# Side-chain swaps in a nanobody against a Greek key domain protein

The target is a beta/gamma crystallin 'Greek key' domain-containing protein from Comamonadaceae.

Target sequence: MHIQKINEGVCALHDPSGLHVGNFNWVNGQWKFKAVGYGPAGQVMPGHGPLTDRHNTCFAQLDEVTIRAQFFQD

Starting nanobody, numbered sequentially rather than by an antibody scheme: QVQLQESGGGLVQPGGSLRLSCAASGFTFSGRAMSWVRQAPGEGREWVSDISNDGELKYYADSVKGRFTIARDNVKNTLYLLMDSLKSDDTAVYYCARLVSWPGADDRKYKHWGQGTQVTVSS

In silico complex, binder last:
């Protein structure tokens, strides 16, 4: 799992295999997770992806331990 | 206990309309993406439509795009499928399900299935 800073208000989330699975956007004083999937032709599909069930989850801080536990544990 | 209960199916003529409902209980409906999936006799399950947990993102299979509308009411914990311009190929049992993951078109993972409601389009 890897969180990549894109800019001051956007961080990309990659799963343990390196796949891009969504972004954290700074919105209304919190980091909101926006799930991302990719269609058969490689098109970006917002709200899709491996973490569809986590779409719109909010965090006060991007703590890797917390995110790993909530998003990548059973 | 988690329950998903579909209703609103029936017999309708080609070109007709139906509204399916799916009443949800036993989980936080407003936090979950939902799907409609259908299964015609002797066939596999076919994805129909998805809606995000807040209702802002909606996706449709090409076979139903422009004819079907997915909607949700997070106060009433109810999912809807508005079906217009129905065709004989739309004949199927329609299920609602919680969509857990959709990494690709055929790779959707579902949880919590309803019992289904029959839609029959026949002249």
């Amino acid at each position: 799992m890897h969180i990549q800073k894109i800019n001051e208000g956007v961080c990309a989330l990659h799963d343990p295999s390196g796949l891009h699975v969504g972004n954290f956007n700074w919105v209304n004083g919190q980091w909101k997770f926006k799930a991302v999937g990719y269609g058969p032709a490689g098109q970006v599909m917002p709200g899709h992806g491996p973490l569809t069930d986590r779409h719109n989850t909010c965090f006060a801080q991007l703590d890797e331990v917390t995110i790993r536990a909530q998003f990548f544990q059973d | 206990q988690v329950q998903l209960q579909e209703s609103g199916g029936g017999l309708v003529q080609p070109g007709g309309s139906l509204r399916l409902s799916c009443a949800a209980s036993g989980f936080t409906f407003s936090g979950r993406a939902m799907s409609w999936v259908r299964q015609a006799p002797g066939e596999g399950r076919e994805w129909v439509s998805d809606i995000s947990n807040d209702g802002e993102l909606k996706y449709y299979a090409d076979s139903v795009k422009g004819r079907f509308t997915i909607a949700r009411d997070n106060v009433k914990n109810t999912l809807y499928l508005l079906m217009d311009s129905l065709k004989s190929d739309d004949t199927a049992v329609y299920y609602c399900a919680r969509l857990v993951s959709w990494p690709g078109a055929d790779d959707r993972k579902y949880k919590h299935w309803g019992q289904g409601t029959q839609v029959t389009v026949s002249s």

All structures and binding effects described here are computed predictions, not laboratory measurements.

## Candidate 1

Swapping in L99→I + A105→D is predicted to leave the nanobody a much weaker binder. In the starting design, our incumbent, these CDR3 residues rest against target T52 and P40, respectively. Isoleucine branches closer to the backbone, and aspartate brings charge beside a nonpolar proline ring. Either could hurt, but the candidate has no reliable modelled pose in which to check.

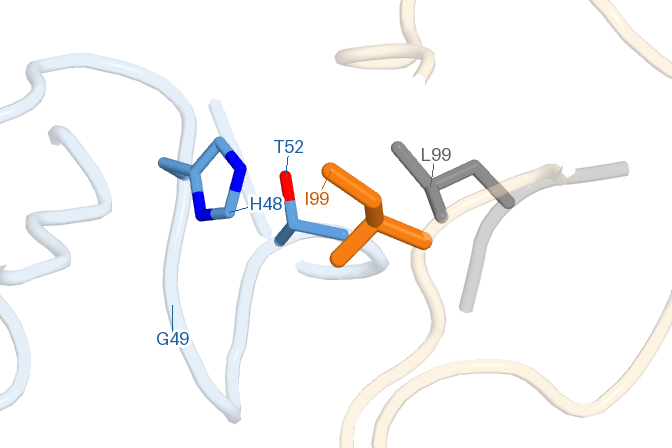
Binder L99→I, with the old side chain in gray, the new one in orange, and target H48, G49 and T52 in blue. These views use one predicted model apiece and draw its polar contacts as dashes; a bond that most other predictions lack is treated as absent in the text.

## Candidate 2

The way I see it, R32→K + Y59→M is a large predicted loss for binding. Binder R32, in CDR1, forms a salt bridge with target D53 and hydrogen-bonds to its backbone. Binder Y59, in CDR2, lies against target M45 and H48 and hydrogen-bonds to the P46 backbone. The new contacts are uncertain, but lysine offers fewer hydrogen-bonding directions than arginine, and methionine lacks both ring and hydroxyl.

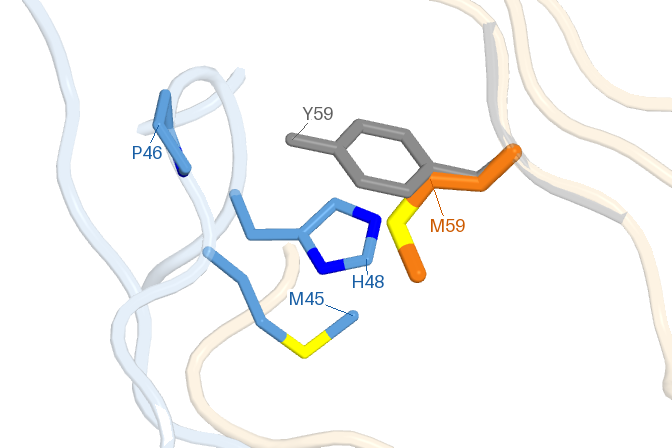
Binder Y59→M, overlaid on the incumbent's pose near target M45, P46 and H48.

## Candidate 3

As a result of N53→Q + S101→Y, much predicted affinity is lost. Binder N53, in CDR2, hydrogen-bonds to target N56 and the H55 backbone. Binder S101, in CDR3, touches target P50 and bonds to its backbone. Glutamine may overshoot its partners and tyrosine may crowd the target loop, though no dependable pose confirms either idea.

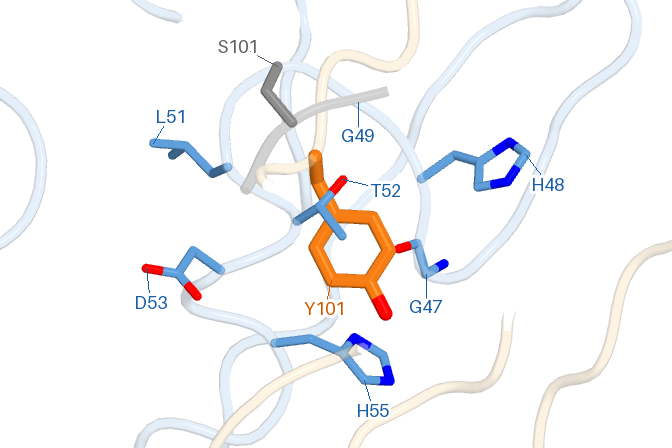
Binder S101→Y, overlaid on the incumbent's pose near target H48, G49, L51 and T52.

## Candidate 4

Computed affinity after S101→D + R108→Y stands far below that of the incumbent. Binder R108, in CDR3, only grazes target H48, whereas S101 sits directly against target P50. Aspartate there could face a backbone carbonyl with no hydrogen to donate. That is an inference, since the candidate cannot be placed reliably and two residues change together.

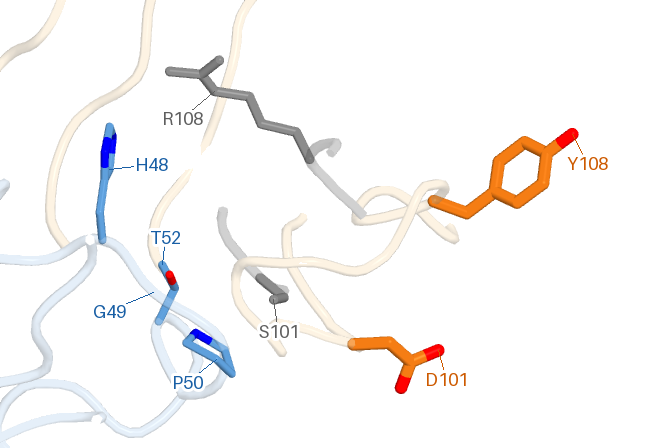
Binder S101→D + R108→Y, overlaid on the incumbent's pose near target H48, G49, P50 and T52.

## Candidate 5

R32→E + Y59→A + W102→D is strongly unfavorable for predicted binding, and no convincing complex emerges. Binder W102, in CDR3, leans on target H48 and T52, while its backbone hydrogen-bonds to target G49 and T52. The swaps remove two aromatic surfaces and put a negative charge where R32 pairs with the acidic target D53. Any of these could account for the loss.

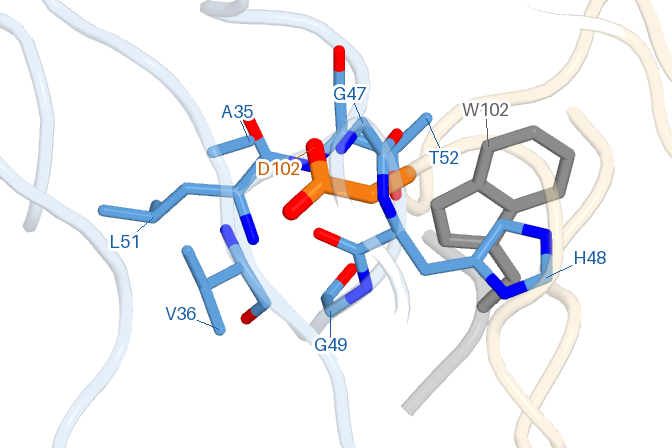
Binder W102→D, overlaid on the incumbent's pose near target H48, G49 and T52.

## Candidate 6

Swapping in Y59→F + S101→A + A105→P is expected to leave a far weaker binder. Two hydroxyls disappear from residues that bond to the target backbone at P46 and P50, and proline constrains CDR3 beside target P40. Without a trustworthy pose, the blame cannot be divided among the three.

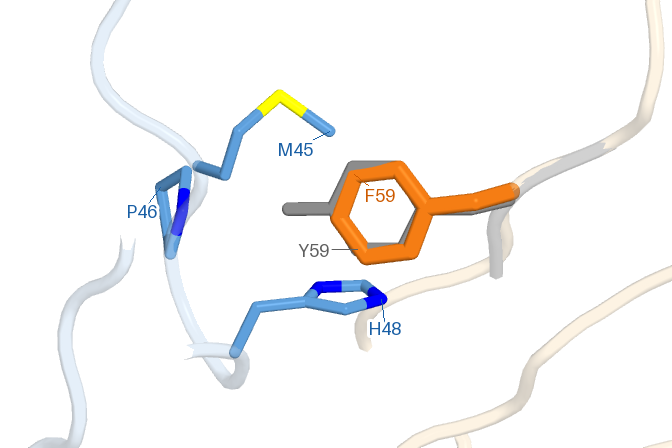
Binder Y59→F beside target M45, P46 and H48.

## Candidate 7

As I read the prediction, D50→N + V100→H is a heavy loss for binding. Binder D50, in CDR2, hydrogen-bonds to target H48. Binder V100, in CDR3, nestles against target D53, and their backbones share a hydrogen bond. The new arrangement is unresolved, but neutral asparagine may partner the target histidine less well, and a bulkier residue at 100 may disturb the backbone pairing.

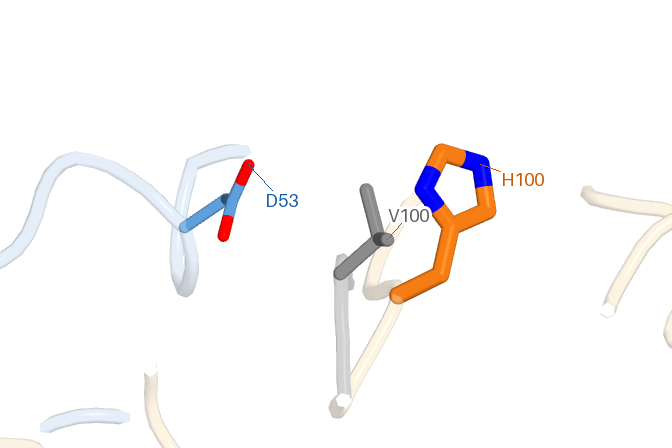
Binder V100→H, overlaid on the incumbent's pose near target D53.

## Candidate 8

As a result of D50→L + A105→F, modelled affinity falls sharply and the pose becomes uncertain. Leucine's side chain cannot replace the hydrogen bond to target H48. Phenylalanine could in principle stack on target P40, but it needs much more room than alanine.

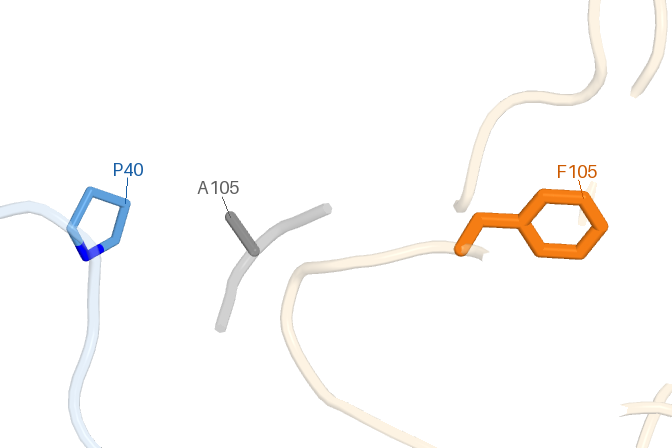
Binder A105→F, overlaid on the incumbent's pose near target P40.

## Candidate 9

Predicted affinity after Y59→F + P103→Y stands below that of the incumbent. Phenylalanine lacks the hydroxyl that presumably bonds to the target P46 backbone, while tyrosine replaces a CDR3 proline resting on target P50. The drop is milder than the earlier ones, but with no reliable pose, contacts cannot say why.

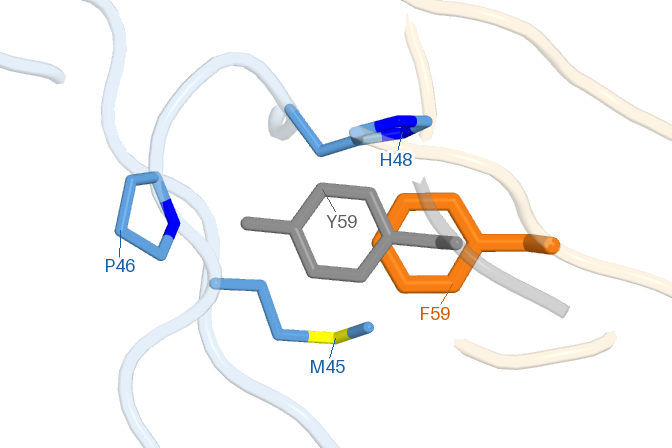
Binder Y59→F with target M45, P46 and H48.

## Candidate 10

G31→S + R32→K + N53→R is computed to be very unfavorable for binding. Binder G31, in CDR1, only brushes target D53, but R32 and N53 make specific polar contacts with target D53, H55 and N56. Such contacts depend on reach and angle, which lysine and arginine may not reproduce. Where the new side chains settle is unclear.

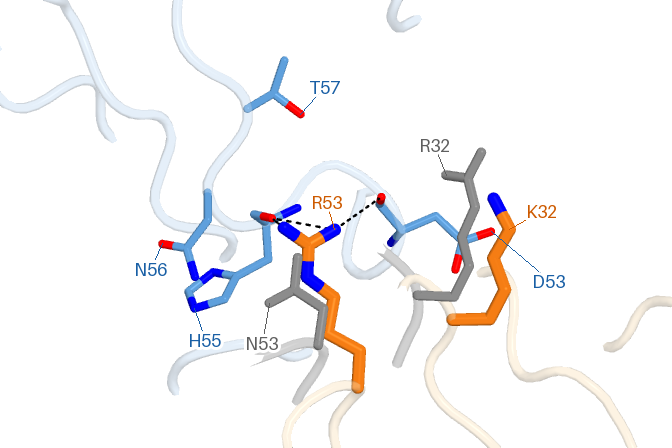
Binder N53→R + R32→K beside target D53, H55, N56 and T57.

## Candidate 11

Swapping in G31→F + N53→Y is predicted to weaken binding greatly, leaving no well-defined complex. Two large rings replace small residues facing target D53, H55 and N56. Plausible costs include crowding, the loss of glycine's backbone freedom and the loss of asparagine's hydrogen bonds.

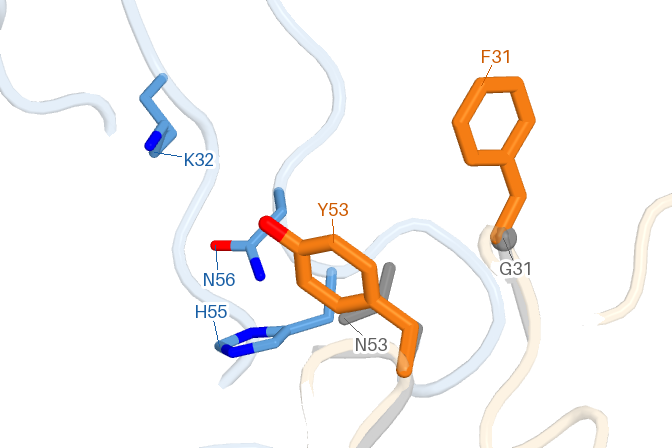
Binder N53→Y + G31→F, overlaid on the incumbent's pose near target K32, H55 and N56.

## Candidate 12

To my eye, V100→H + W102→N + A105→V is a major loss for predicted binding. Binder V100 and W102 fasten the CDR3 backbone to target D53, G49 and T52. Enlarging one and shrinking the other could unsettle that stretch, while valine adds bulk near target P40. The modelled placement is too uncertain to separate these effects.

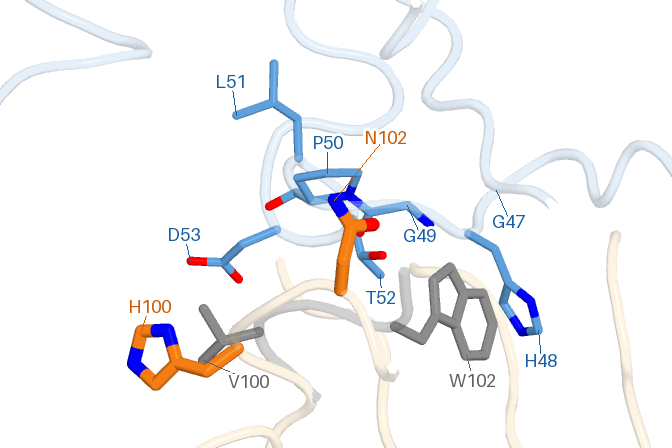
Binder W102→N + V100→H, overlaid on the incumbent's pose near target H48, G49, T52 and D53.

## Candidate 13

As a result of S52→R + R98→L, a great deal of computed affinity is lost. Leucine cannot keep the salt bridge from binder R98, in CDR3, to target D53. Binder S52, in CDR2, scarcely reaches target H55, and arginine may not fit there. No credible pose settles the matter, and the starting design remains the incumbent.

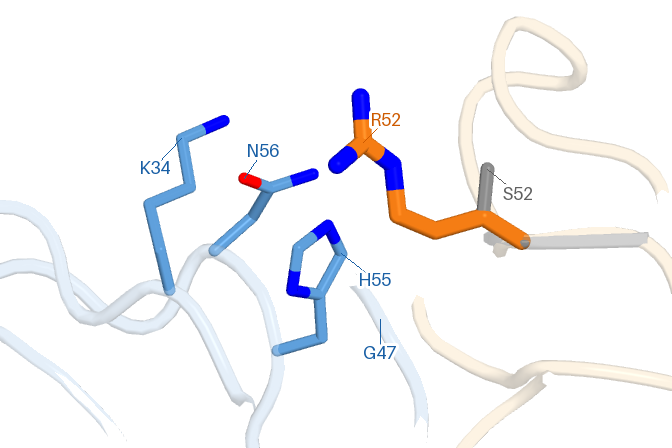
Binder S52→R, overlaid on the incumbent's pose near target K34, G47, H55 and N56.

## Candidate 14

Predicted affinity after S101→A + P103→Y + A105→Q stands above that of the incumbent, so all three swaps carry forward. Binder A101 gives up serine's hydrogen bond but still touches target P50, as does the new Y103. Binder Q105 keeps the contact with target P40.

The serine bond is evidently dispensable here. Binder W102, though unchanged, now lies against target G37, Y38, G39 and M45 as well as H48, so the loop may seat its tryptophan better. No single swap can take the credit.

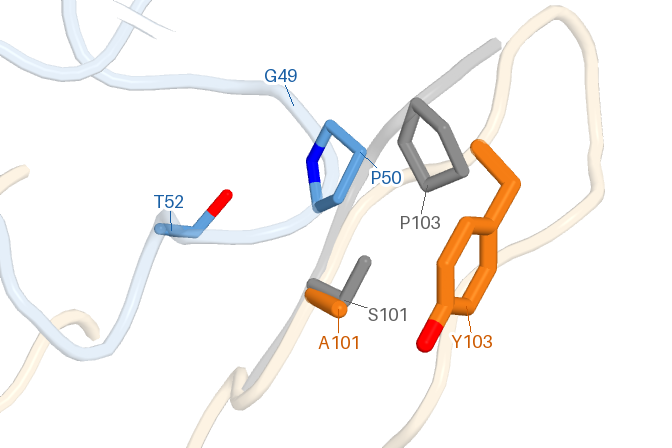
Binder S101→A + P103→Y beside target G49, P50 and T52.

## Candidate 15

L57→F + Y59→F is highly unfavorable for modelled binding, and the pose is again doubtful. Binder L57, in CDR2, sits against target P46, where phenylalanine may be too bulky. All three candidates carrying Y59→F lose ground, which suggests that the hydroxyl's bond to the target backbone matters, although that swap never appears alone.

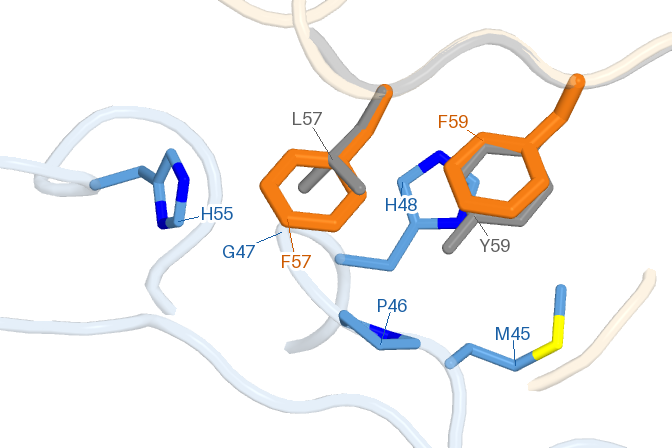
Binder Y59→F + L57→F, overlaid on the incumbent's pose near target M45, P46 and H48.

## Candidate 16

Swapping in S52→R + Y103→F is expected to leave a much weaker binder, with no dependable placement on the target. Phenylalanine retains a ring that could cover target P50. Suspicion therefore leans toward the long, charged arginine near target H55, shared with candidate 13, but the missing hydroxyl cannot be ruled out.

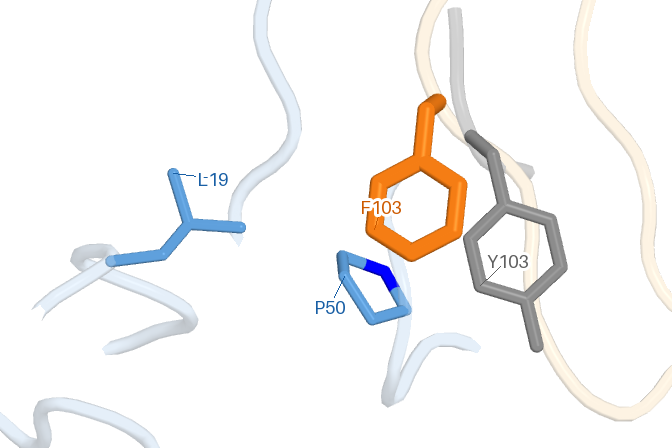
Binder Y103→F beside target L19 and P50.

## Candidate 17

The way I see it, W102→Y + Y103→L is a predicted gain for binding, and this candidate becomes the incumbent. Binder Y102 keeps the contacts with target M45 and H48 and the backbone bond to G49, and adds a bond from its backbone to target T52. It no longer reaches target G37, Y38 and G39, and binder D50 loses its packing against target H48.

Binder L103 still covers target P50. Leucine may suit that ring better, or the added bond may outweigh the lost packing; the contacts alone do not decide.

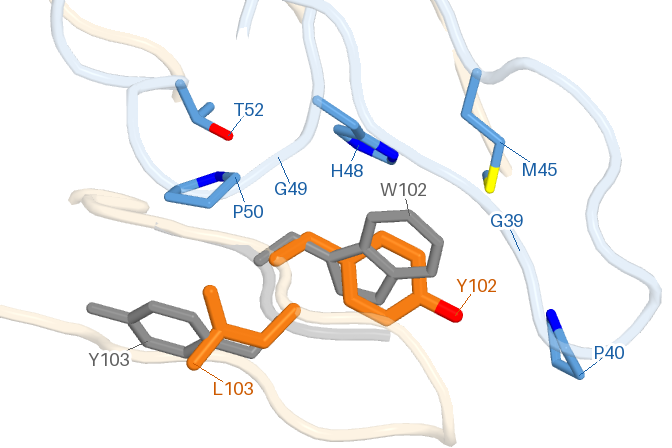
Binder W102→Y + Y103→L beside target M45, H48, G49, P50 and T52.

## Candidate 18

As a result of Y102→W + Q105→P, predicted affinity is gained, and both swaps are kept. Binder W102 recovers the target strand at G37, Y38 and G39 and also presses on G49, while retaining M45, H48 and both backbone hydrogen bonds. Binder P105 takes over the contact with target P40. The broader ring probably buries more surface and proline may stiffen the loop, but their contributions are not separated.

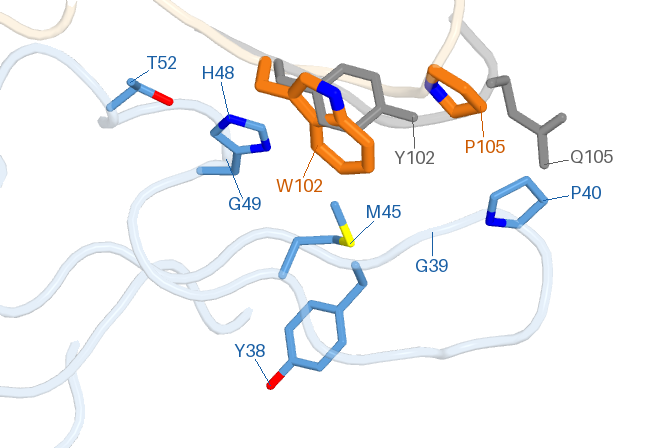
Binder Y102→W + Q105→P beside target Y38, G39, P40, M45 and H48.

## What this target wants from a binder

Candidate 18 is the best design overall, with a confidently modelled interface and far better predicted binding than the start. Its net changes are S101→A + P103→L + A105→P, all in CDR3.

Final sequence: QVQLQESGGGLVQPGGSLRLSCAASGFTFSGRAMSWVRQAPGEGREWVSDISNDGELKYYADSVKGRFTIARDNVKNTLYLLMDSLKSDDTAVYYCARLVAWLGPDDRKYKHWGQGTQVTVSS

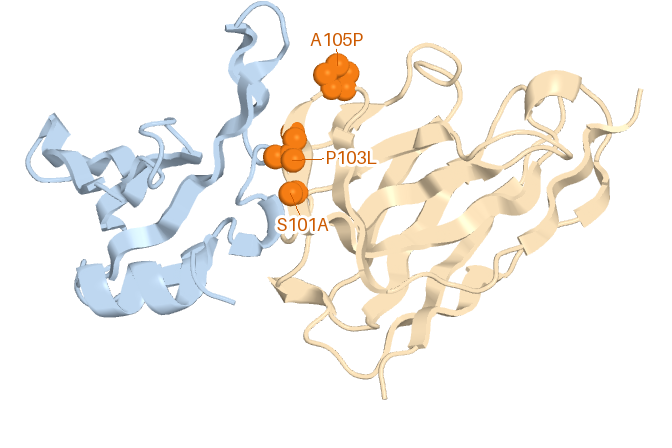
The final complex, with the target in pale blue, the binder in pale orange, and the changed binder side chains A101, L103 and P105 as orange spheres.

The predictions favor a largely nonpolar CDR3 surface. Tryptophan at binder position 102 spans target G37 to G39, M45 and H48, while its backbone bonds to G49 and T52; tyrosine also serves there. Around it, the best combination puts alanine at 101 and leucine at 103 against target P50, and proline at 105 against target P40. Binder L99 and V100 continue the surface over target T52 and D53.

They also favor keeping the surrounding polar network. Binder arginines 32 and 98 pair with target D53, binder N53 and D54 bond to target N56, and binder D50 bonds to target H48. Binder Y59 supplies a ring for target M45 and H48 and a hydroxyl for the backbone of P46, the residue on which binder L57 rests.

The changes to avoid appear to be removing that hydroxyl, altering those polar partners, adding bulk at binder positions 31, 52, 57, 100 or 101, and putting a small polar residue at 102. Because every candidate combines swaps, these cautions are inferences. S101→A and A105→P each appear in both a large predicted loss and the best design, so judge a swap together with the residues around it.